The target was a DUF2023 domain-containing protein from Aminomonas paucivorans. Its site was a mostly helical surface with a few adjoining loop residues, mixing nonpolar and charged side chains.

Target sequence: MQVFLHHVYEYLKGVRQLILHTTLTEHLCEMEARLRKEEIAYVAYPLGCSRVNLFFGNPLCVEVVRRIAKPNLTEWTEEEDFILGILLGYDKLQQCRRFLDFRERSRERLVG

The starting design was a 65-residue minibinder with two helices: SPESVFLFFRIREELLEIILSQYEISKKELEKEGGSEEDFKAAEEYLKFQLEHVDEIAEMILDIL

The two are predicted to dock like this:
């Protein structure tokens, strides 16, 4: 709960535009209630038996996640994963390495 | 279609804001943590790549939406 509230604060301050928070399913209702109170867009997907992936933040970013959202996250394409990494703003060094690897394997999809 | 063109430019603008904001945050974090010259170069190359391909990335997002 404390980590979730910190992520909500980061979004409200504009530090991040899309947040992915992995949590126990039993905590989801409380988190959803808080996001609705703050009028923050969100979507949640099961992760195994007892956990969920909760995406929240900028409405455009959340809509992209909803549209990609195959119920099974293992079905996401490399392109969808790449877009998600950009929107989440994760680990810049890892994103640079993923970009270089992706570029080597599939140049035509990014260069056009 | 005119609606697709407007949506594309909305996506492009939001994408630019995300890219530039995240680059500035990464620079500040690297400065605070004492990042290496390699770290700063990697952040710059990633920014250059994202900006160079922003239209292509926006098109990919539009196709999803």
């Amino acid at each position: 709960m404390q980590v979730f509230l910190h992520h909500v604060y980061e979004y409200l301050k504009g530090v991040r535009q899309l947040i992915l928070h992995t949590t126990l399913t039993e905590h989801l209702c409380e988190m959803e209630a808080r996001l609705r109170k703050e009028e923050i867009a969100y979507v949640a997907y099961p992760l195994g038996c007892s956990r969920v992936n909760l995406f929240f933040g900028n409405p455009l970013c959340v809509e992209v996640v909803r549209r990609i959202a195959k119920p099974n996250l293992t079905e996401w394409t490399e392109e969808e994963d790449f877009i998600l990494g950009i929107l989440l703003g994760y680990d810049k060094l890892q994103q640079c390495r993923r970009f270089l690897d992706f570029r080597e394997r599939s140049r035509e999809r990014l260069v056009g | 279609s005119p609606e697709s063109v407007f949506l594309f430019f909305r996506i492009r603008e939001e994408l630019l804001e995300i890219i530039l904001s995240q680059y500035e945050i990464s620079k500040k974090e690297l400065e605070k943590e004492g990042g290496s010259e390699e770290d700063f170069k990697a952040a710059e190359e990633y920014l250059k790549f994202q900006l160079e391909h922003v239209d292509e990335i926006a098109e990919m997002i539009l196709d999803i939406l």

Nothing was measured in a lab; structures and outcomes alike were computed. Every substitution was made in the binder, and each mutant was compared with the parent sequence, the best design up to that point.

The first mutant combined L15S in helix 1 with Q50P in helix 2. Both original residues only grazed target I86. For this mutant, the interface was predicted to bind worse, and no reliable pose emerged. Proline may have disrupted the helix, or serine may have removed nonpolar support, but the effects could not be separated.

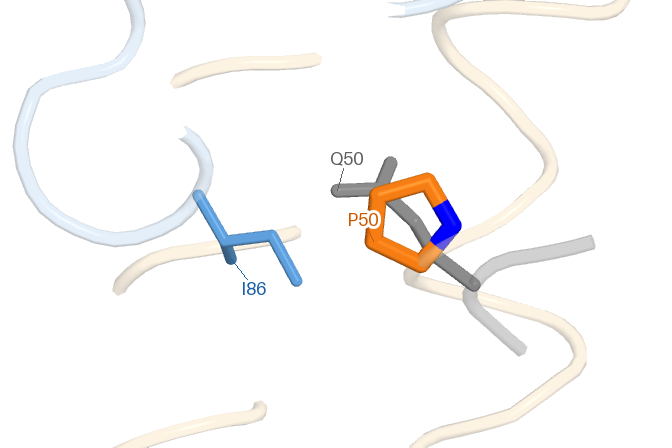
Q50P near target I86, overlaid on the earlier design's pose, with the old side chain gray, the new one orange and target residues blue. Throughout, dashed lines are the polar contacts of just the one model drawn; the text counts only contacts that most of the models share.

L65A shortened the binder's terminal residue, which lay against target E63 and V64 and hydrogen-bonded through its backbone to R67. When it was applied, contact with the target was expected to weaken. The pose became uncertain. Alanine retains the backbone groups, so the leucine side chain probably mattered.

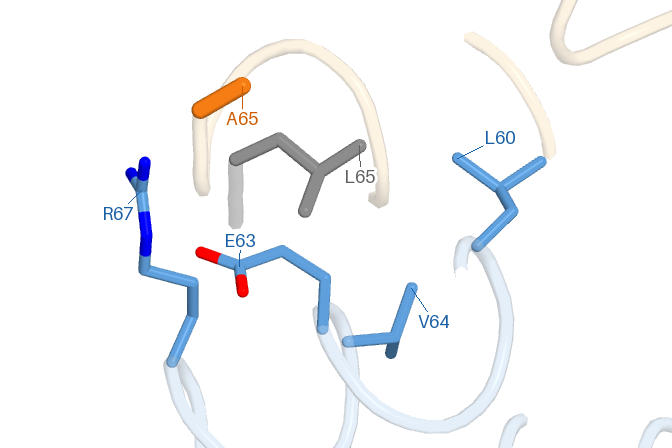
L65A overlaid on the earlier pose, with target L60, E63, V64 and R67.

I57K replaced a helix 2 residue resting on target F82 and I86. Binding was predicted to be poorer, with no dependable placement of the binder. Burying a charge against these nonpolar residues was likely costly.

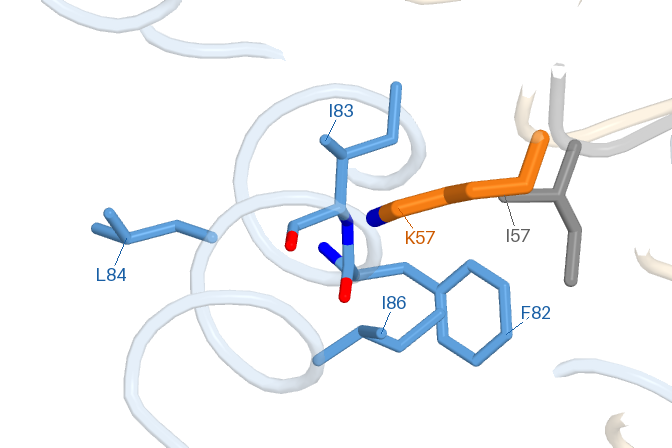
I57K overlaid on the earlier pose, with target F82, I83, L84 and I86.

Q22N shortened a helix 1 amide that hydrogen-bonded to the backbone of target V15 and touched G89. For this mutant, the modelled interface bound better. N22 bonded to the backbone of target I86 instead, while binder Y46 lost its packing against target Q95. The shorter reach may have suited the new partner. This became the parent sequence.

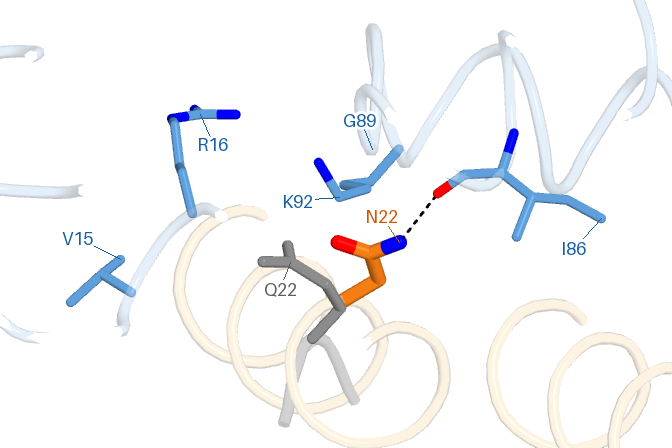
Q22N with target V15, R16, I86, G89 and K92.

I19Y altered a helix 1 residue that scarcely reached target I86. When it was applied, contact with the target was predicted to weaken. The tyrosine did settle against I86, but binder I64 lost touch with target V64. The bulky ring may have shifted the binder at the expense of distant packing.

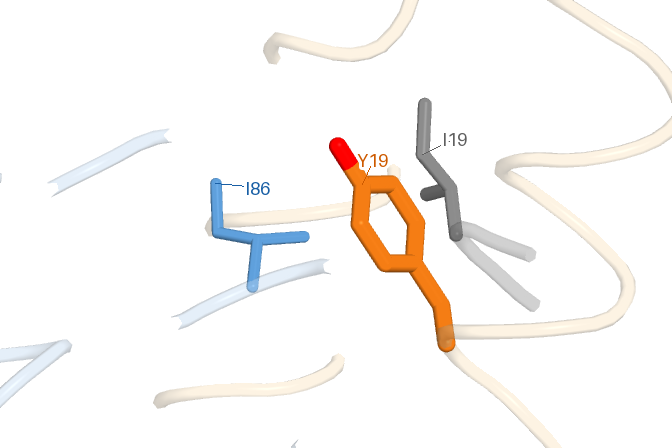
I19Y beside target I86.

F49M exchanged a helix 2 ring that leaned on target F99. Binding was expected to be comparable. Methionine reached both F82 and F99 of the target, suggesting that a flexible nonpolar chain could stand in for the ring. The parent sequence kept F49.

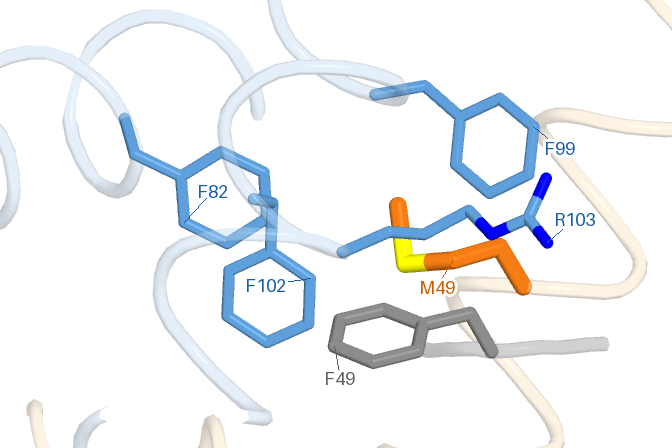
F49M with target F82, F99, F102 and R103.

I18H and L65E came together. In helix 1, I18 touched target Q17 and L87, while terminal L65 still met target E63, V64 and R67. The mutant was predicted to bind far worse and had no trustworthy pose. Both substitutions made nonpolar contacts polar, and glutamate might have repelled target E63, but neither could be blamed alone.

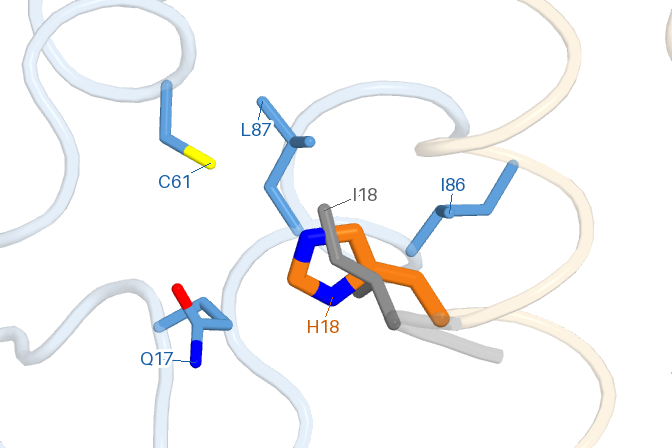
I18H with target Q17, C61, I86 and L87.

I64A trimmed a residue at the end of helix 2 that nestled against target V64 and I83. When it was applied, contact with the target was expected to weaken sharply. No reliable pose remained. Alanine was probably too small to fill this hydrophobic spot.

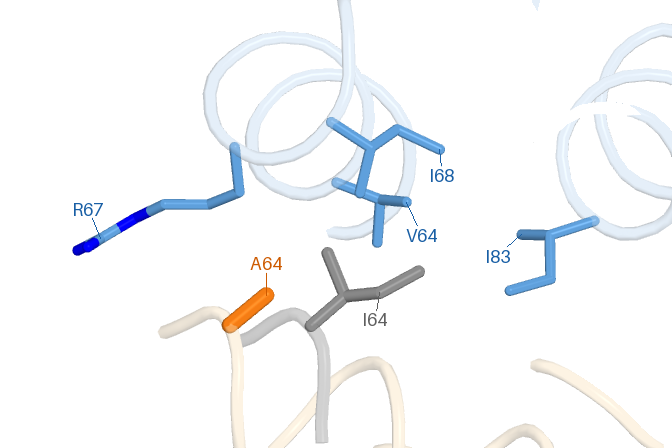
I64A with target V64, R67, I68 and I83.

S26L was paired with M60I. S26, in helix 1, just brushed target K92, and M60, in helix 2, lay on target E79 and I83. Binding was predicted to improve. L26 packed against target K92 and L93, and I60 kept the methionine's partners. Binder I18, E45 and Y46 also gained contact with target I86, L100 and F82, respectively. Added nonpolar packing plausibly helped, though neither substitution was tested alone. Both entered the parent sequence.

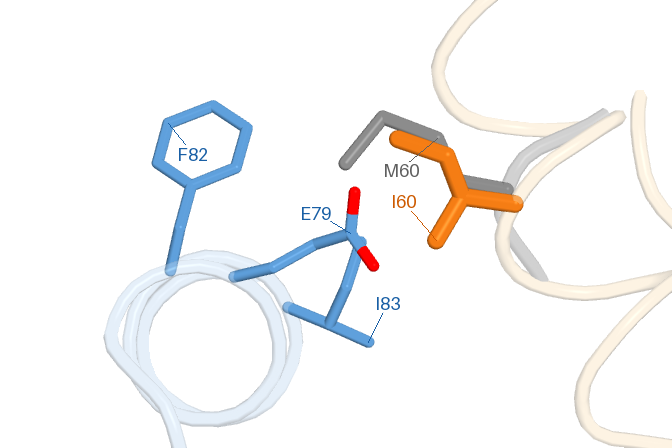
M60I with target E79, F82 and I83.

The next mutant carried L15M and A42Y. L15 lay at the fringe of target I86, and A42, in helix 2, sat against target C96 and L100. Its interface was predicted to bind far worse, and the pose was uncertain. Tyrosine may have crowded the alanine's space, although methionine could have contributed.

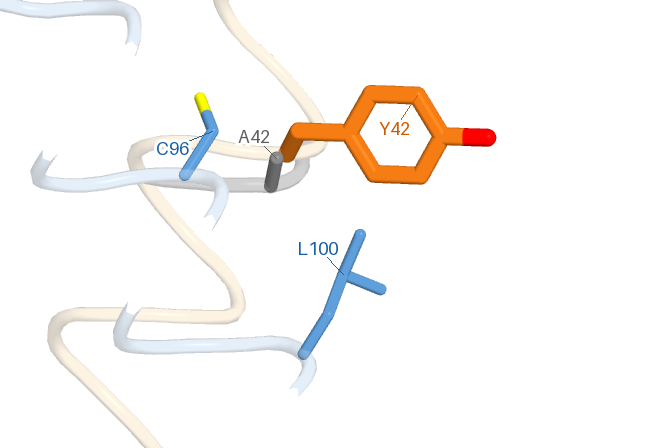
A42Y with target C96 and L100.

A42I changed only that alanine facing target C96 and L100. When it was applied, contact with the target was expected to weaken. Isoleucine kept both partners, but binder E45 came away from L100. Even moderate nonpolar bulk seemed to push the helices apart.

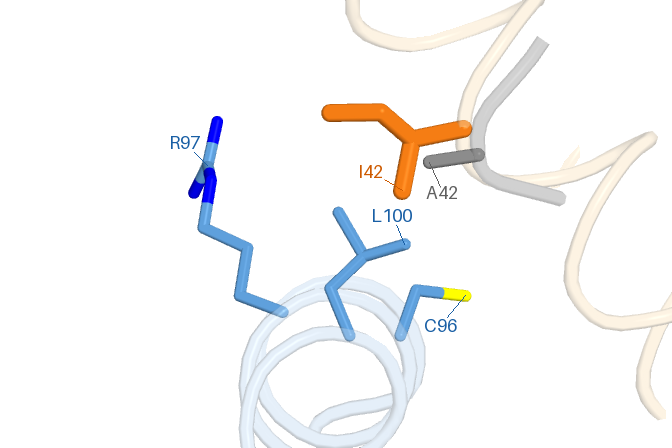
A42I with target C96, R97 and L100.

I64Y replaced the binder isoleucine, which now touched target V64 and I68. Binding was predicted to be much poorer. Tyrosine met target R67, I68 and E80, hydrogen-bonding to E80, but left V64, and binder I57 lost target I86. Taken with I64A, this suggested that the position needed a medium-sized aliphatic group, and that a new hydrogen bond could not offset a poor fit.

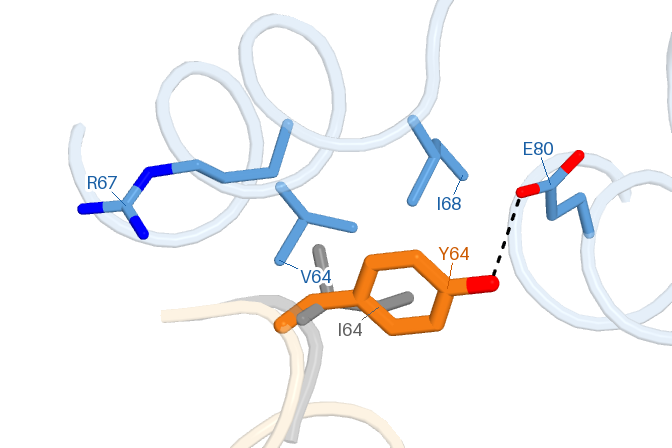
I64Y with target V64, R67, I68 and E80.

A42R put a long, charged side chain where alanine met target C96 and L100. For this mutant, the modelled interface bound far worse. Arginine retained only L100, while binder E45 and Y46 lost their packing on target L100 and F82. As with tyrosine and isoleucine, lack of room was a likely cause, perhaps compounded by nearby positive charge on target R97.

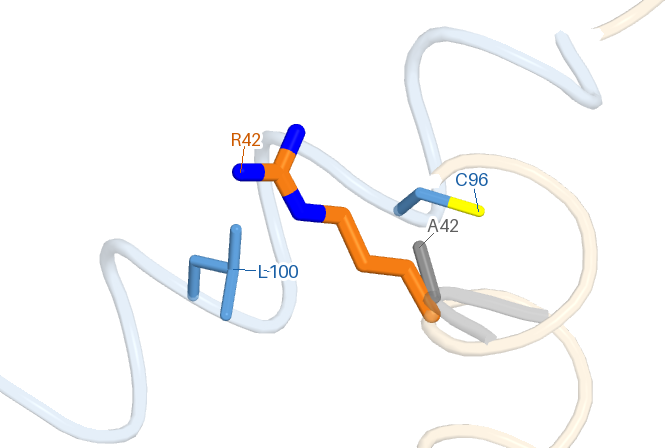
A42R with target C96 and L100.

E14L replaced a helix 1 glutamate that hydrogen-bonded to target N58 and touched L60. When it was applied, contact with the target was predicted to strengthen greatly. Leucine gave up the hydrogen bond and packed against target Q17, N58 and L60. Covering L60 with a nonpolar group probably avoided the cost of stripping water from a carboxylate. The mutant became the parent sequence.

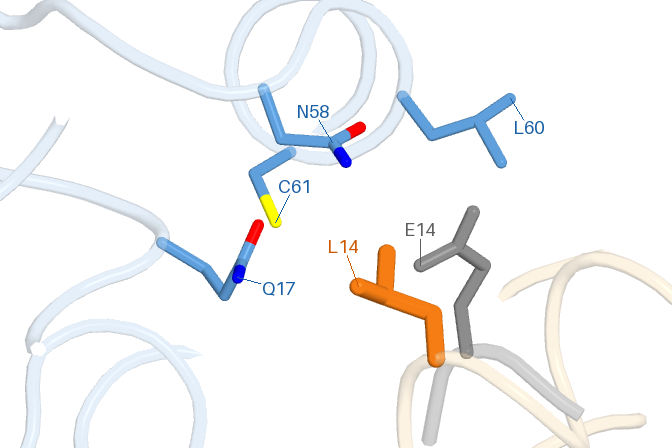
E14L with target Q17, N58, L60 and C61.

I25E changed a helix 1 residue lying against target K92. Binding was expected to be poorer. Glutamate still touched the lysine but formed no salt bridge. Binder A42 lost target C96, although binder L7 and I64 gained contacts with target L60 and R67. The lysine's hydrocarbon stem may have preferred a nonpolar neighbour.

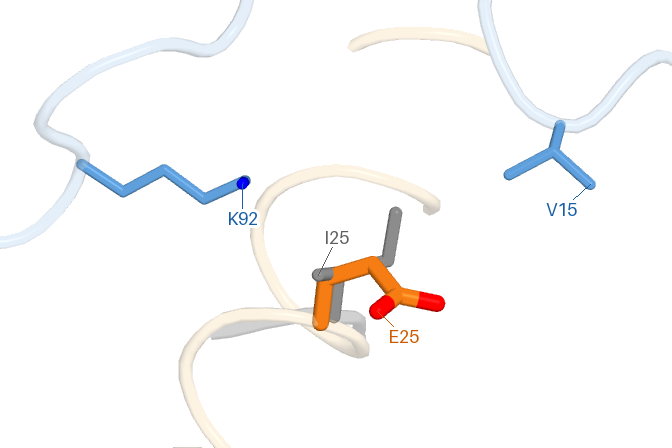
I25E with target V15 and K92.

D39P replaced a helix 2 aspartate that touched target L93 and formed a salt bridge with R97. For this mutant, the interface was predicted to bind far worse. Proline kept L93 but lost the bridge. Some contacts appeared elsewhere, yet binder I18 and N22 let go of target I86, and I25 of K92. Both the missing charge and a distorted helix could have been responsible.

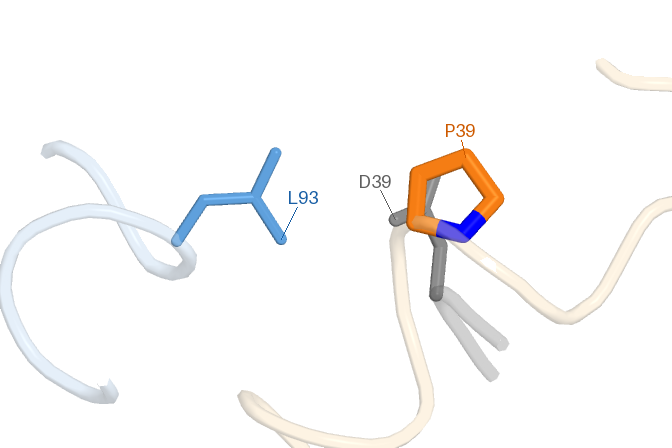
D39P with target L93, the old binder overlaid on the new pose.

Y46I and F49H altered neighbouring rings in helix 2. Y46 packed against target F82, Q95, C96 and F99 and hydrogen-bonded to Q95, while F49 touched F82 and F99. When both were applied, contact with the target was expected to weaken markedly. I46 retained only C96 and H49 only F99. Binder L26 and D39 also lost target L93, and A42 lost C96, despite a new hydrogen bond from binder S21 to the backbone of target V15. Uncovering the target's aromatic patch probably hurt, though each substitution's share was unknown.

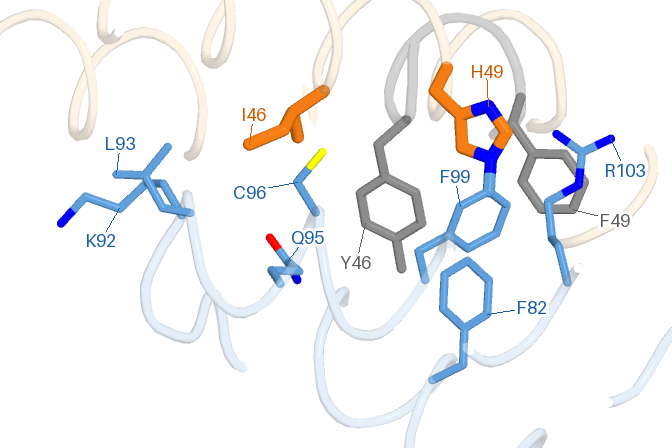
Y46I and F49H with target F82, K92, L93, Q95, C96, F99 and R103.

The best design overall carried E14L, Q22N, S26L and M60I. It was predicted to bind far better than the starting design, with a confidently modelled interface.

Final sequence: SPESVFLFFRIRELLLEIILSNYEILKKELEKEGGSEEDFKAAEEYLKFQLEHVDEIAEIILDIL

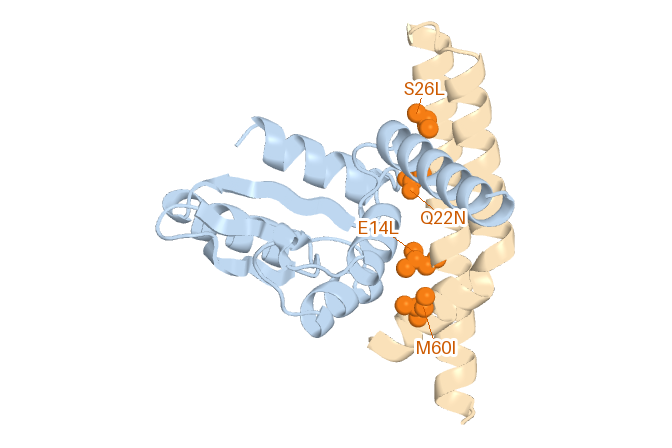
The final complex, with the target pale blue, the binder pale orange and side chains that differ from the start as orange spheres.

Against this target, the predictions favored close nonpolar packing along both binder helices. In helix 1, that meant leucine at 14 over target L60, isoleucine at 25 against target K92, and a short amide at 22 bonding to the backbone of target I86. I18 on target I86 and L87, and L26 on target K92 and L93, fit the pattern, though both were tested only alongside other substitutions.

In helix 2, the predictions favored aspartate at 39 opposite target R97 and a small alanine at 42 against target C96 and L100. Target F82 and F99 were best covered by large side chains, with tyrosine at binder 46 and phenylalanine or methionine at 49. Medium-sized aliphatic residues suited binder 57, 60, 64 and 65, along the surface running from target F82 and I83 to V64. The changes to avoid were added bulk at binder 19 or 42, a much smaller or larger residue at 64, trimming 65, charge at 25 or 57, and proline within the helices.